Biochemist: The target is a GIY-YIG nuclease family protein from Bacillota, possibly a single domain of it: MKKKQNITYILRCSDGTLYTGWTNNLDKRLKEHNAGRGARYTKGRRPVKLAYQEIHDTKQEAMRREAQIKKMTRKEKEKLIGEYQNSF

The starting binder is a nanobody: QVQLVESGGGLVQAGGSLRLSCAASGFTVYLNTIAWYRQAPGKEREWVAAIDGMEGSTKYADSVKGRFTISRDNAKNTVYLQMNSLKPEDTAVYYCYVKIAKRYWGQGTQVTVSA

Co-folded model of the target and the binder:
């Protein structure tokens, strides 16, 4: 289906650092990061792994949430990641 | 928006087989753990099977091991539940489920197994 995704995500980089972004296609974006075509920050820290994702109704919401997460401390980001990965 | 649409349910005699499908949109199936749950009349919803997104490993409830197989087609963004050797006790509404920060459920598909 061609429905747009509006996804805020966190990647865990090879050096253990975290990268926050948003995308309309997470699968494609993850591949771009690992191919070295994603972001300058992640290019030198490959491979990256998906650590967290959050789906929004609009691009504006995804971008707003991205900005919010970028302001979080490492501890706060790890809490989001832990809750996401522990739920099933 | 996240959608999960189940199909493939129906009426089948005991010993028969059905394959359920869960067509997903709004997220990428193989990046997430997807599960099937079921709910029989008057009973609580119970977990049936799951497929892990990244590794593709599968887990099953004891009551269905050896009879049910969960699988996926990543190109179609769809998860399947192959149900063999069906018993009347398998009669239930079957739901597809994913948690991506929030919990998302499909609307369900009815499976009825007659004696």
């Amino acid at each position: 289906m061609k429905k747009k995704q509006n996804i805020t995500y966190i990647l865990r980089c090879s050096d253990g650092t975290l990268y926050t972004g948003w995308t309309n296609n997470l699968d494609k974006r993850l591949k771009e990061h690992n191919a070295g075509r994603g972001a300058r920050y992640t290019k030198g820290r490959r491979p990256v792994k998906l650590a967290y994702q959050e789906i929004h109704d609009t691009k504006q919401e995804a971008m707003r949430r991205e900005a919010q997460i970028k302001k979080m401390t490492r501890k706060e980001k790890e809490k989001l990641i832990g809750e996401y990965q522990n739920s099933f | 928006q996240v959608q999960l649409v189940e199909s493939g349910g129906g009426l089948v005699q005991a010993g028969g087989s059905l394959r359920l499908s869960c067509a997903a949109s709004g997220f990428t199936v193989y990046l997430n753990t997807i599960a099937w749950y079921r709910q029989a009349p008057g009973k609580e919803r119970e977990w049936v099977a799951a497929i892990d997104g990244m590794e593709g490993s599968t887990k099953y409830a004891d009551s269905v091991k050896g009879r049910f197989t969960i699988s996926r087609d990543n190109a179609k963004n769809t998860v399947y539940l192959q149900m063999n050797s069906l018993k009347p006790e398998d009669t239930a509404v079957y739901y597809c489920y994913v948690k991506i920060a929030k919990r998302y459920w499909g609307q369900g598909t009815q499976v009825t197994v007659s004696a």

Where does it sit?

Structural biologist: Across a strand carrying target Q53 and I55, a helix carrying L26 and D27, and the tail ending in S87 and F88. All structures and outcomes here are computed, not measured. Numbering is sequential along each chain, with no antibody scheme.

Biochemist: The first round edits the binder with G26→T/I100→L. What happens?

Structural biologist: It is a predicted loss. G26 in CDR1 grazes target Q5 and I55, while I100 in CDR3 rests on target Q53 and I55. The variant has no reliable placement, so its contacts cannot explain the result.

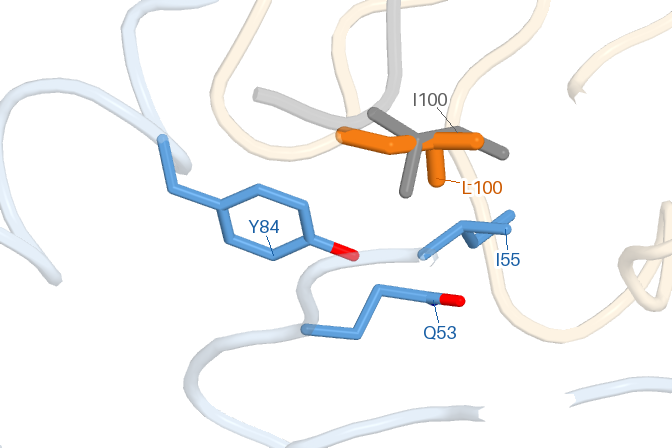
I100→L near target Q53, I55 and Y84, with the old side chain gray, the new one orange and target residues blue. Here and below, any dashes link polar atoms that lie close in one sampled model; the discussion ignores those that don't recur across predictions.

Biochemist: And G26→P/M54→F?

Structural biologist: A predicted gain, and both edits carry forward. P26 lies against target K3 and I55, and its backbone hydrogen-bonds to Q5. In CDR2, F54 reaches target L50, where methionine had no lasting contact, and binder L31 picks up target L30. Proline may steady the loop while phenylalanine adds nonpolar surface, but their shares cannot be separated.

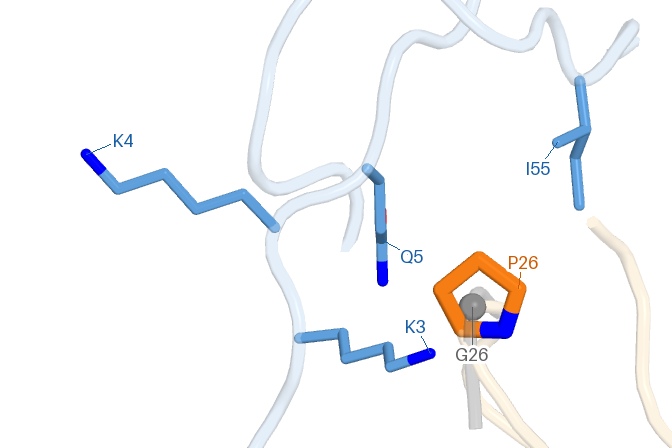
G26→P with target K3, K4, Q5 and I55.

Biochemist: What about A50→V/G53→I/E55→D, all in CDR2?

Structural biologist: These are predicted to be advantageous and join the best design so far. V50 meets target F88 as alanine did, with more nonpolar bulk. Binder positions 53 and 55 make no steady contact before or after, yet F54 moves from target L50 to Y84 and Q85, perhaps because the loop is reshaped.

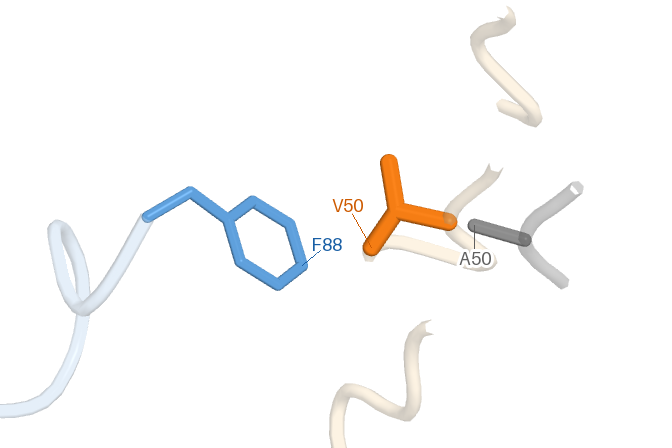
A50→V beside target F88.

Biochemist: How does K99→M/I100→W fare in CDR3?

Structural biologist: It gives a large predicted loss, with no dependable pose. K99 lay against target S87, and I100 across target Q53, E54 and I55. Removing the charge could matter, as could fitting a bulky indole against that strand.

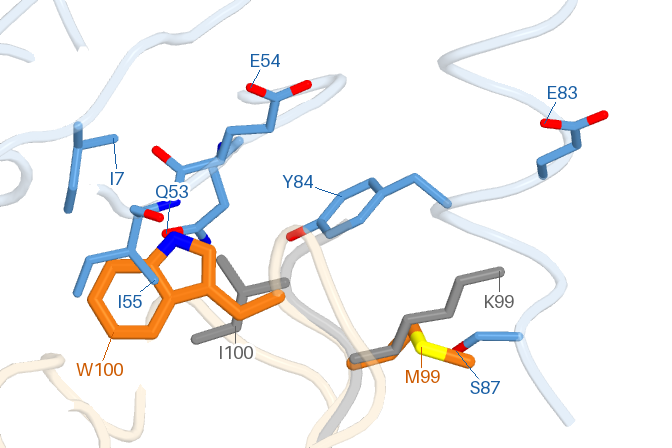
K99→M/I100→W laid onto the earlier pose, near target Q53, E54, I55 and S87.

Biochemist: Then T28→S/L31→S in CDR1?

Structural biologist: That is predicted to be very damaging, leaving the placement uncertain. T28 only brushed target Q5, but L31 covered target L26 and D27 and made a backbone hydrogen bond to Q53. I suspect the loss of leucine's nonpolar bulk, though neither edit is isolated.

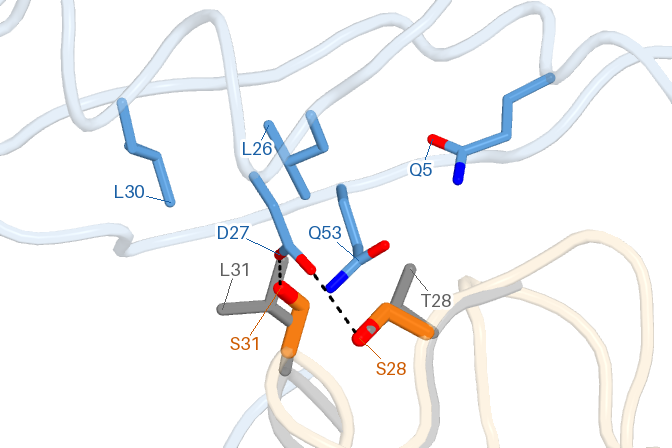
T28→S/L31→S with target Q5, L26, D27, L30 and Q53.

Biochemist: What comes of P26→R/T33→L?

Structural biologist: A steep predicted loss, and no trustworthy pose. P26 nestled against target K3, K4 and I55, while T33 skimmed F88. Arginine would free the backbone and put positive charge beside lysines, a plausible cost, but the leucine may also contribute.

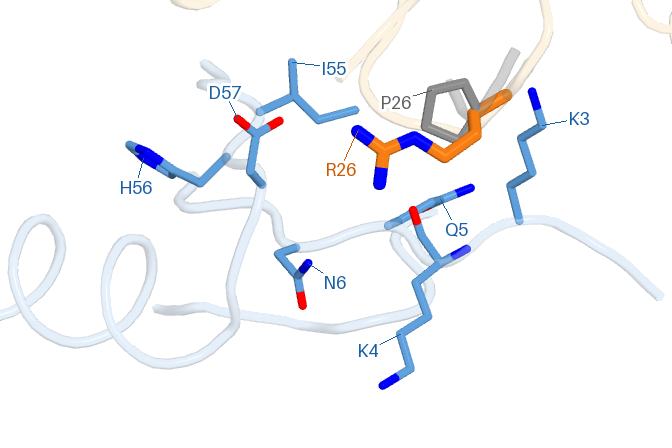
P26→R laid onto the earlier pose, near target K3, K4, Q5 and I55.

Biochemist: And T28→G/T33→L/I100→M?

Structural biologist: The combination is predicted to be severely damaging. The threonines had only glancing contact with target Q5 and F88, whereas I100 sat on the strand. Glycine and methionine both add flexibility, but without a settled pose the cause stays open.

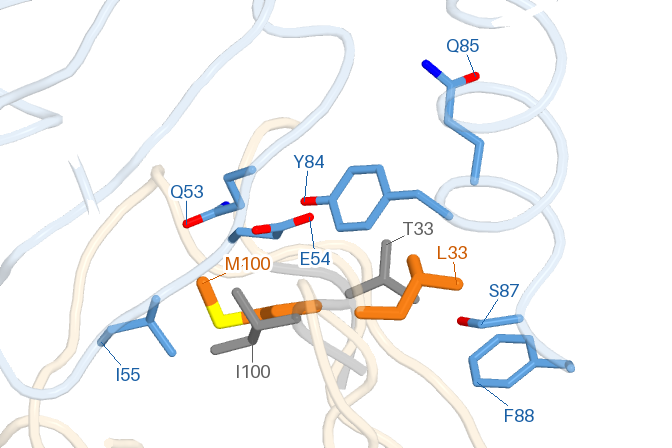
T33→L/I100→M laid onto the earlier pose, near target Q53, E54, I55 and F88.

Biochemist: Next is L31→V/F54→L/Y104→W.

Structural biologist: The predicted loss is large, and the binder has no clear placement. L31 met target L26 and D27, F54 met Y84 and Q85, and Y104 in CDR3 met I55. All stay hydrophobic, so shape and reach may matter more than greasiness alone.

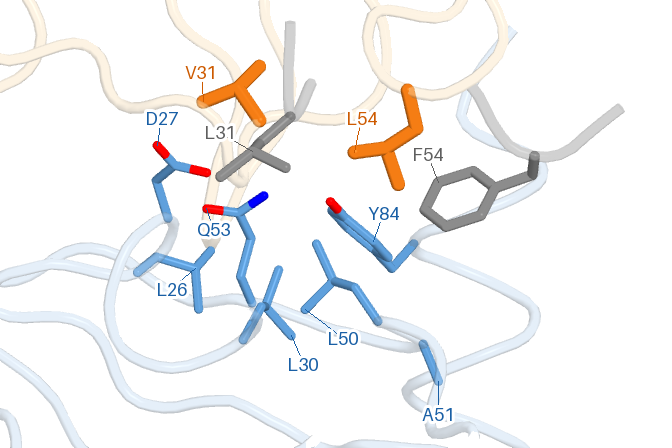
L31→V/F54→L laid onto the earlier pose, near target L26, D27, L30 and Y84.

Biochemist: What does V50→Y/Y97→Q/K99→Y do?

Structural biologist: It brings a heavy predicted loss. Y50 still touches target F88, and Y99 touches Y84 as well as S87. But Y97 in CDR3 leaned on F88 and hydrogen-bonded to the S87 backbone, whereas Q97 scarcely reaches F88. Poorer nonpolar cover for that ring is one possible reason.

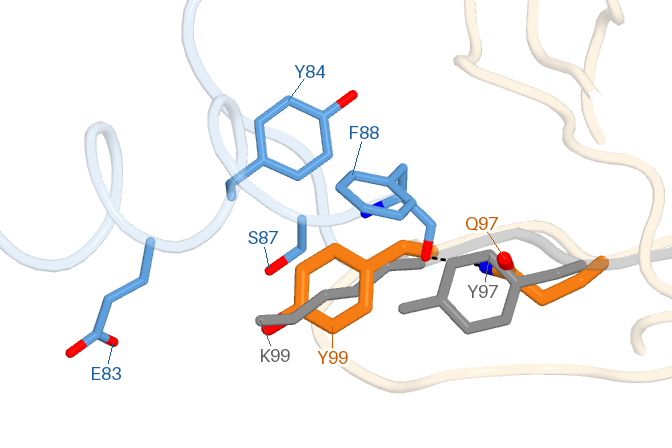
Y97→Q/K99→Y with target E83, Y84, S87 and F88.

Biochemist: How about P26→G/I100→F?

Structural biologist: That pair is predicted to be strongly damaging. Glycine gives up target K3, K4 and the Q5 hydrogen bond, merely grazing Q5 and I55. F100 keeps target Q53 and I55 but drops E54. Binder V2 and Y104 also leave I55, suggesting that the whole cluster around it loosens.

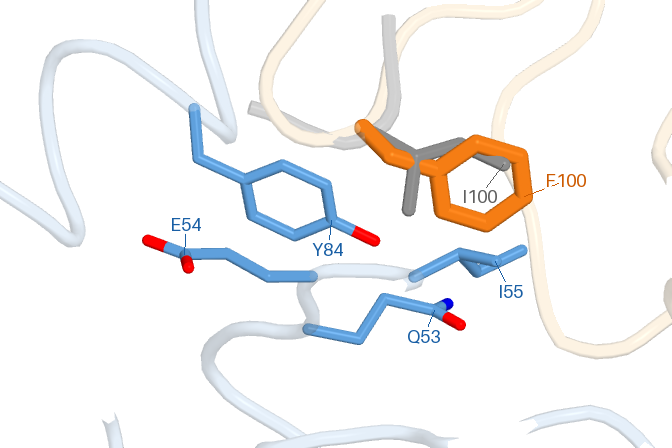
I100→F with target Q53, E54, I55 and Y84.

Biochemist: And T28→H/K99→S?

Structural biologist: A large predicted loss, with the pose unresolved. T28 hardly touched target Q5, while K99 rested on S87. Serine lacks lysine's reach and charge, although histidine could also be responsible.

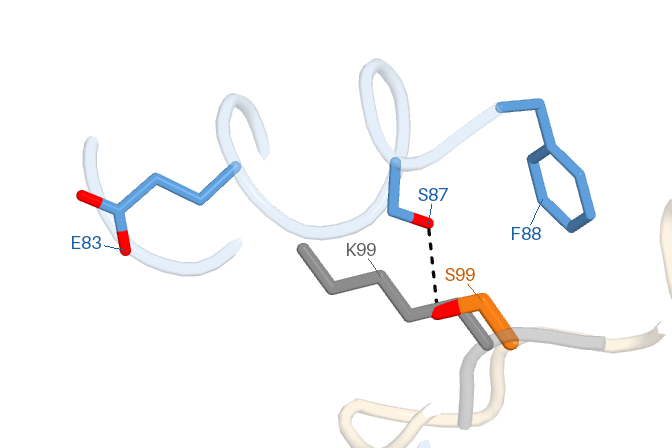
K99→S with target E83, S87 and F88.

Biochemist: What follows from K99→L/Y104→L?

Structural biologist: They are predicted to be highly damaging, and no convincing pose emerges. Leucines replace the lysine on target S87 and the aromatic ring on target I55. The polar tail may prefer lysine, but position 99 never changes alone.

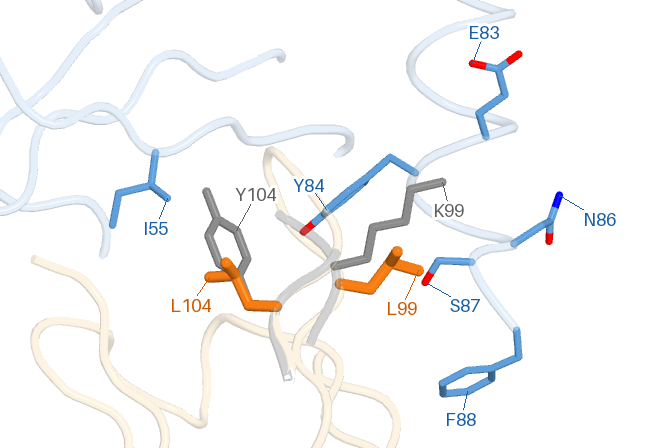
K99→L/Y104→L laid onto the earlier pose, near target I55, E83 and S87.

Biochemist: Now A35→T/F54→L?

Structural biologist: The result is a sharp predicted loss, with no firm placement. A35 in CDR1 just reached target F88, and F54 lay on Y84 and Q85. Threonine might crowd the former site, or leucine might miss the aromatic contact at the latter.

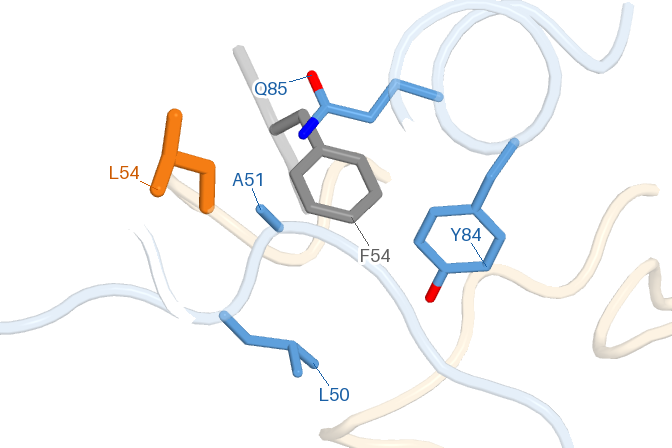
F54→L laid onto the earlier pose, near target L50, Y84 and Q85.

Biochemist: What about T33→E/V50→A/F54→Y?

Structural biologist: That set is predicted to be very damaging and cannot be placed with confidence. It puts a charge near target F88, trims the valine against that ring, and adds a hydroxyl to the side chain facing Y84 and Q85. Any of these could contribute.

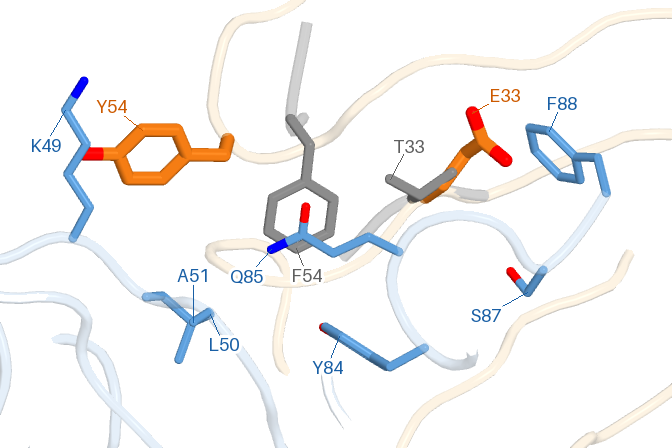
T33→E/F54→Y laid onto the earlier pose, near target Y84, Q85 and F88.

Biochemist: And T28→N/Y97→M?

Structural biologist: A predicted gain, so both are kept. N28 lightly touches target Q5 and D27. M97 stays on F88 but loses tyrosine's bond to the S87 backbone. Binder R103 gains a hydrogen bond to the F88 backbone, A101 shifts from target E54 to Y52, and binder Y30 lets go of D27. Methionine, less polar than the earlier glutamine, may cover F88 while letting CDR3 resettle, though the credit could be shared.

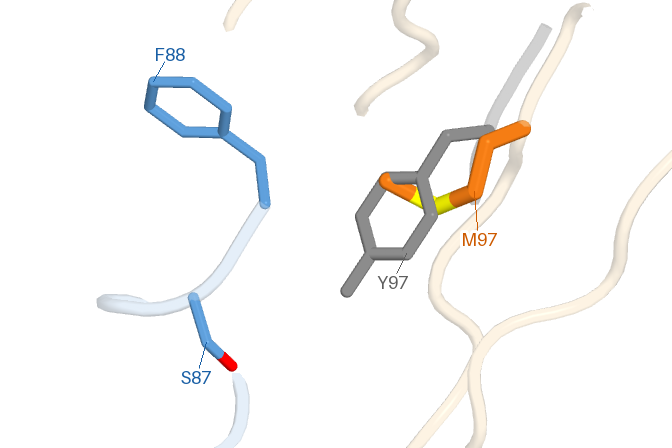
Y97→M with target S87 and F88.

Biochemist: How does F27→P/I100→L turn out?

Structural biologist: It is a large predicted loss, without a reliable pose. Binder F27 only brushed target Q5 and I55, but may support CDR1, which proline could distort. Leucine changes the branching of the side chain lying on target Q53, E54 and I55.

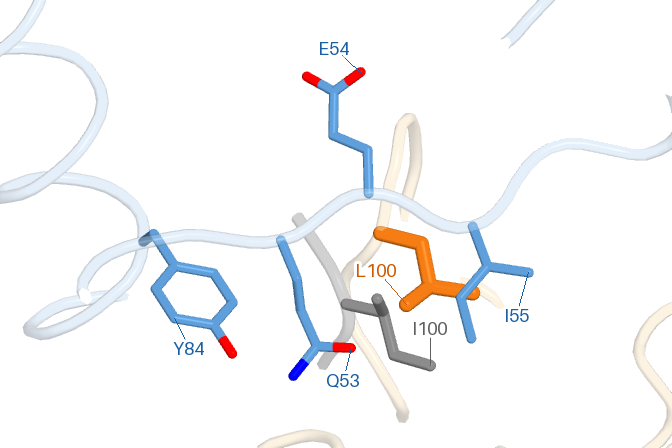
I100→L with target Q53, E54, I55 and Y84.

Biochemist: Which design is best overall?

Structural biologist: The one carrying G26→P/T28→N/A50→V/G53→I/M54→F/E55→D/Y97→M. It is a large predicted gain over the start, with moderate confidence in its interface. Its sequence is: QVQLVESGGGLVQAGGSLRLSCAASPFNVYLNTIAWYRQAPGKEREWVAVIDIFDGSTKYADSVKGRFTISRDNAKNTVYLQMNSLKPEDTAVYYCMVKIAKRYWGQGTQVTVSA

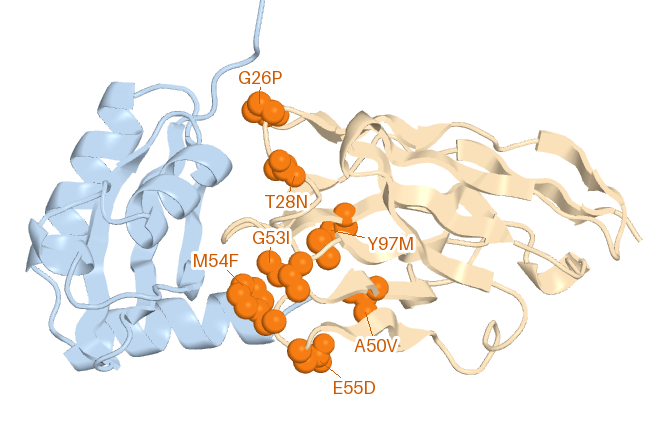
The final complex, with the target pale blue, the binder pale orange and side chains that differ from the start as orange spheres.

Biochemist: So what does this target want?

Structural biologist: The predictions favor nonpolar cover for target F88 from binder W47, V50 and M97, with Y37 and R103 hydrogen-bonding to its backbone. They favor a snug cluster on target I55, built from binder V2, a rigid P26, a branched I100 and an aromatic Y104. Binder L31 supplies aliphatic bulk against target L26, D27 and L30, N32 hydrogen-bonds to Q53, and F54 lays a ring against Y84 and Q85. The long, charged K99 hydrogen-bonds to target S87 and the E83 backbone.

They argue against shrinking binder L31, replacing P26, F54, K99, I100 or Y104, or putting more polar side chains beside target F88. Since every round combines edits, those cautions are inferences about individual positions.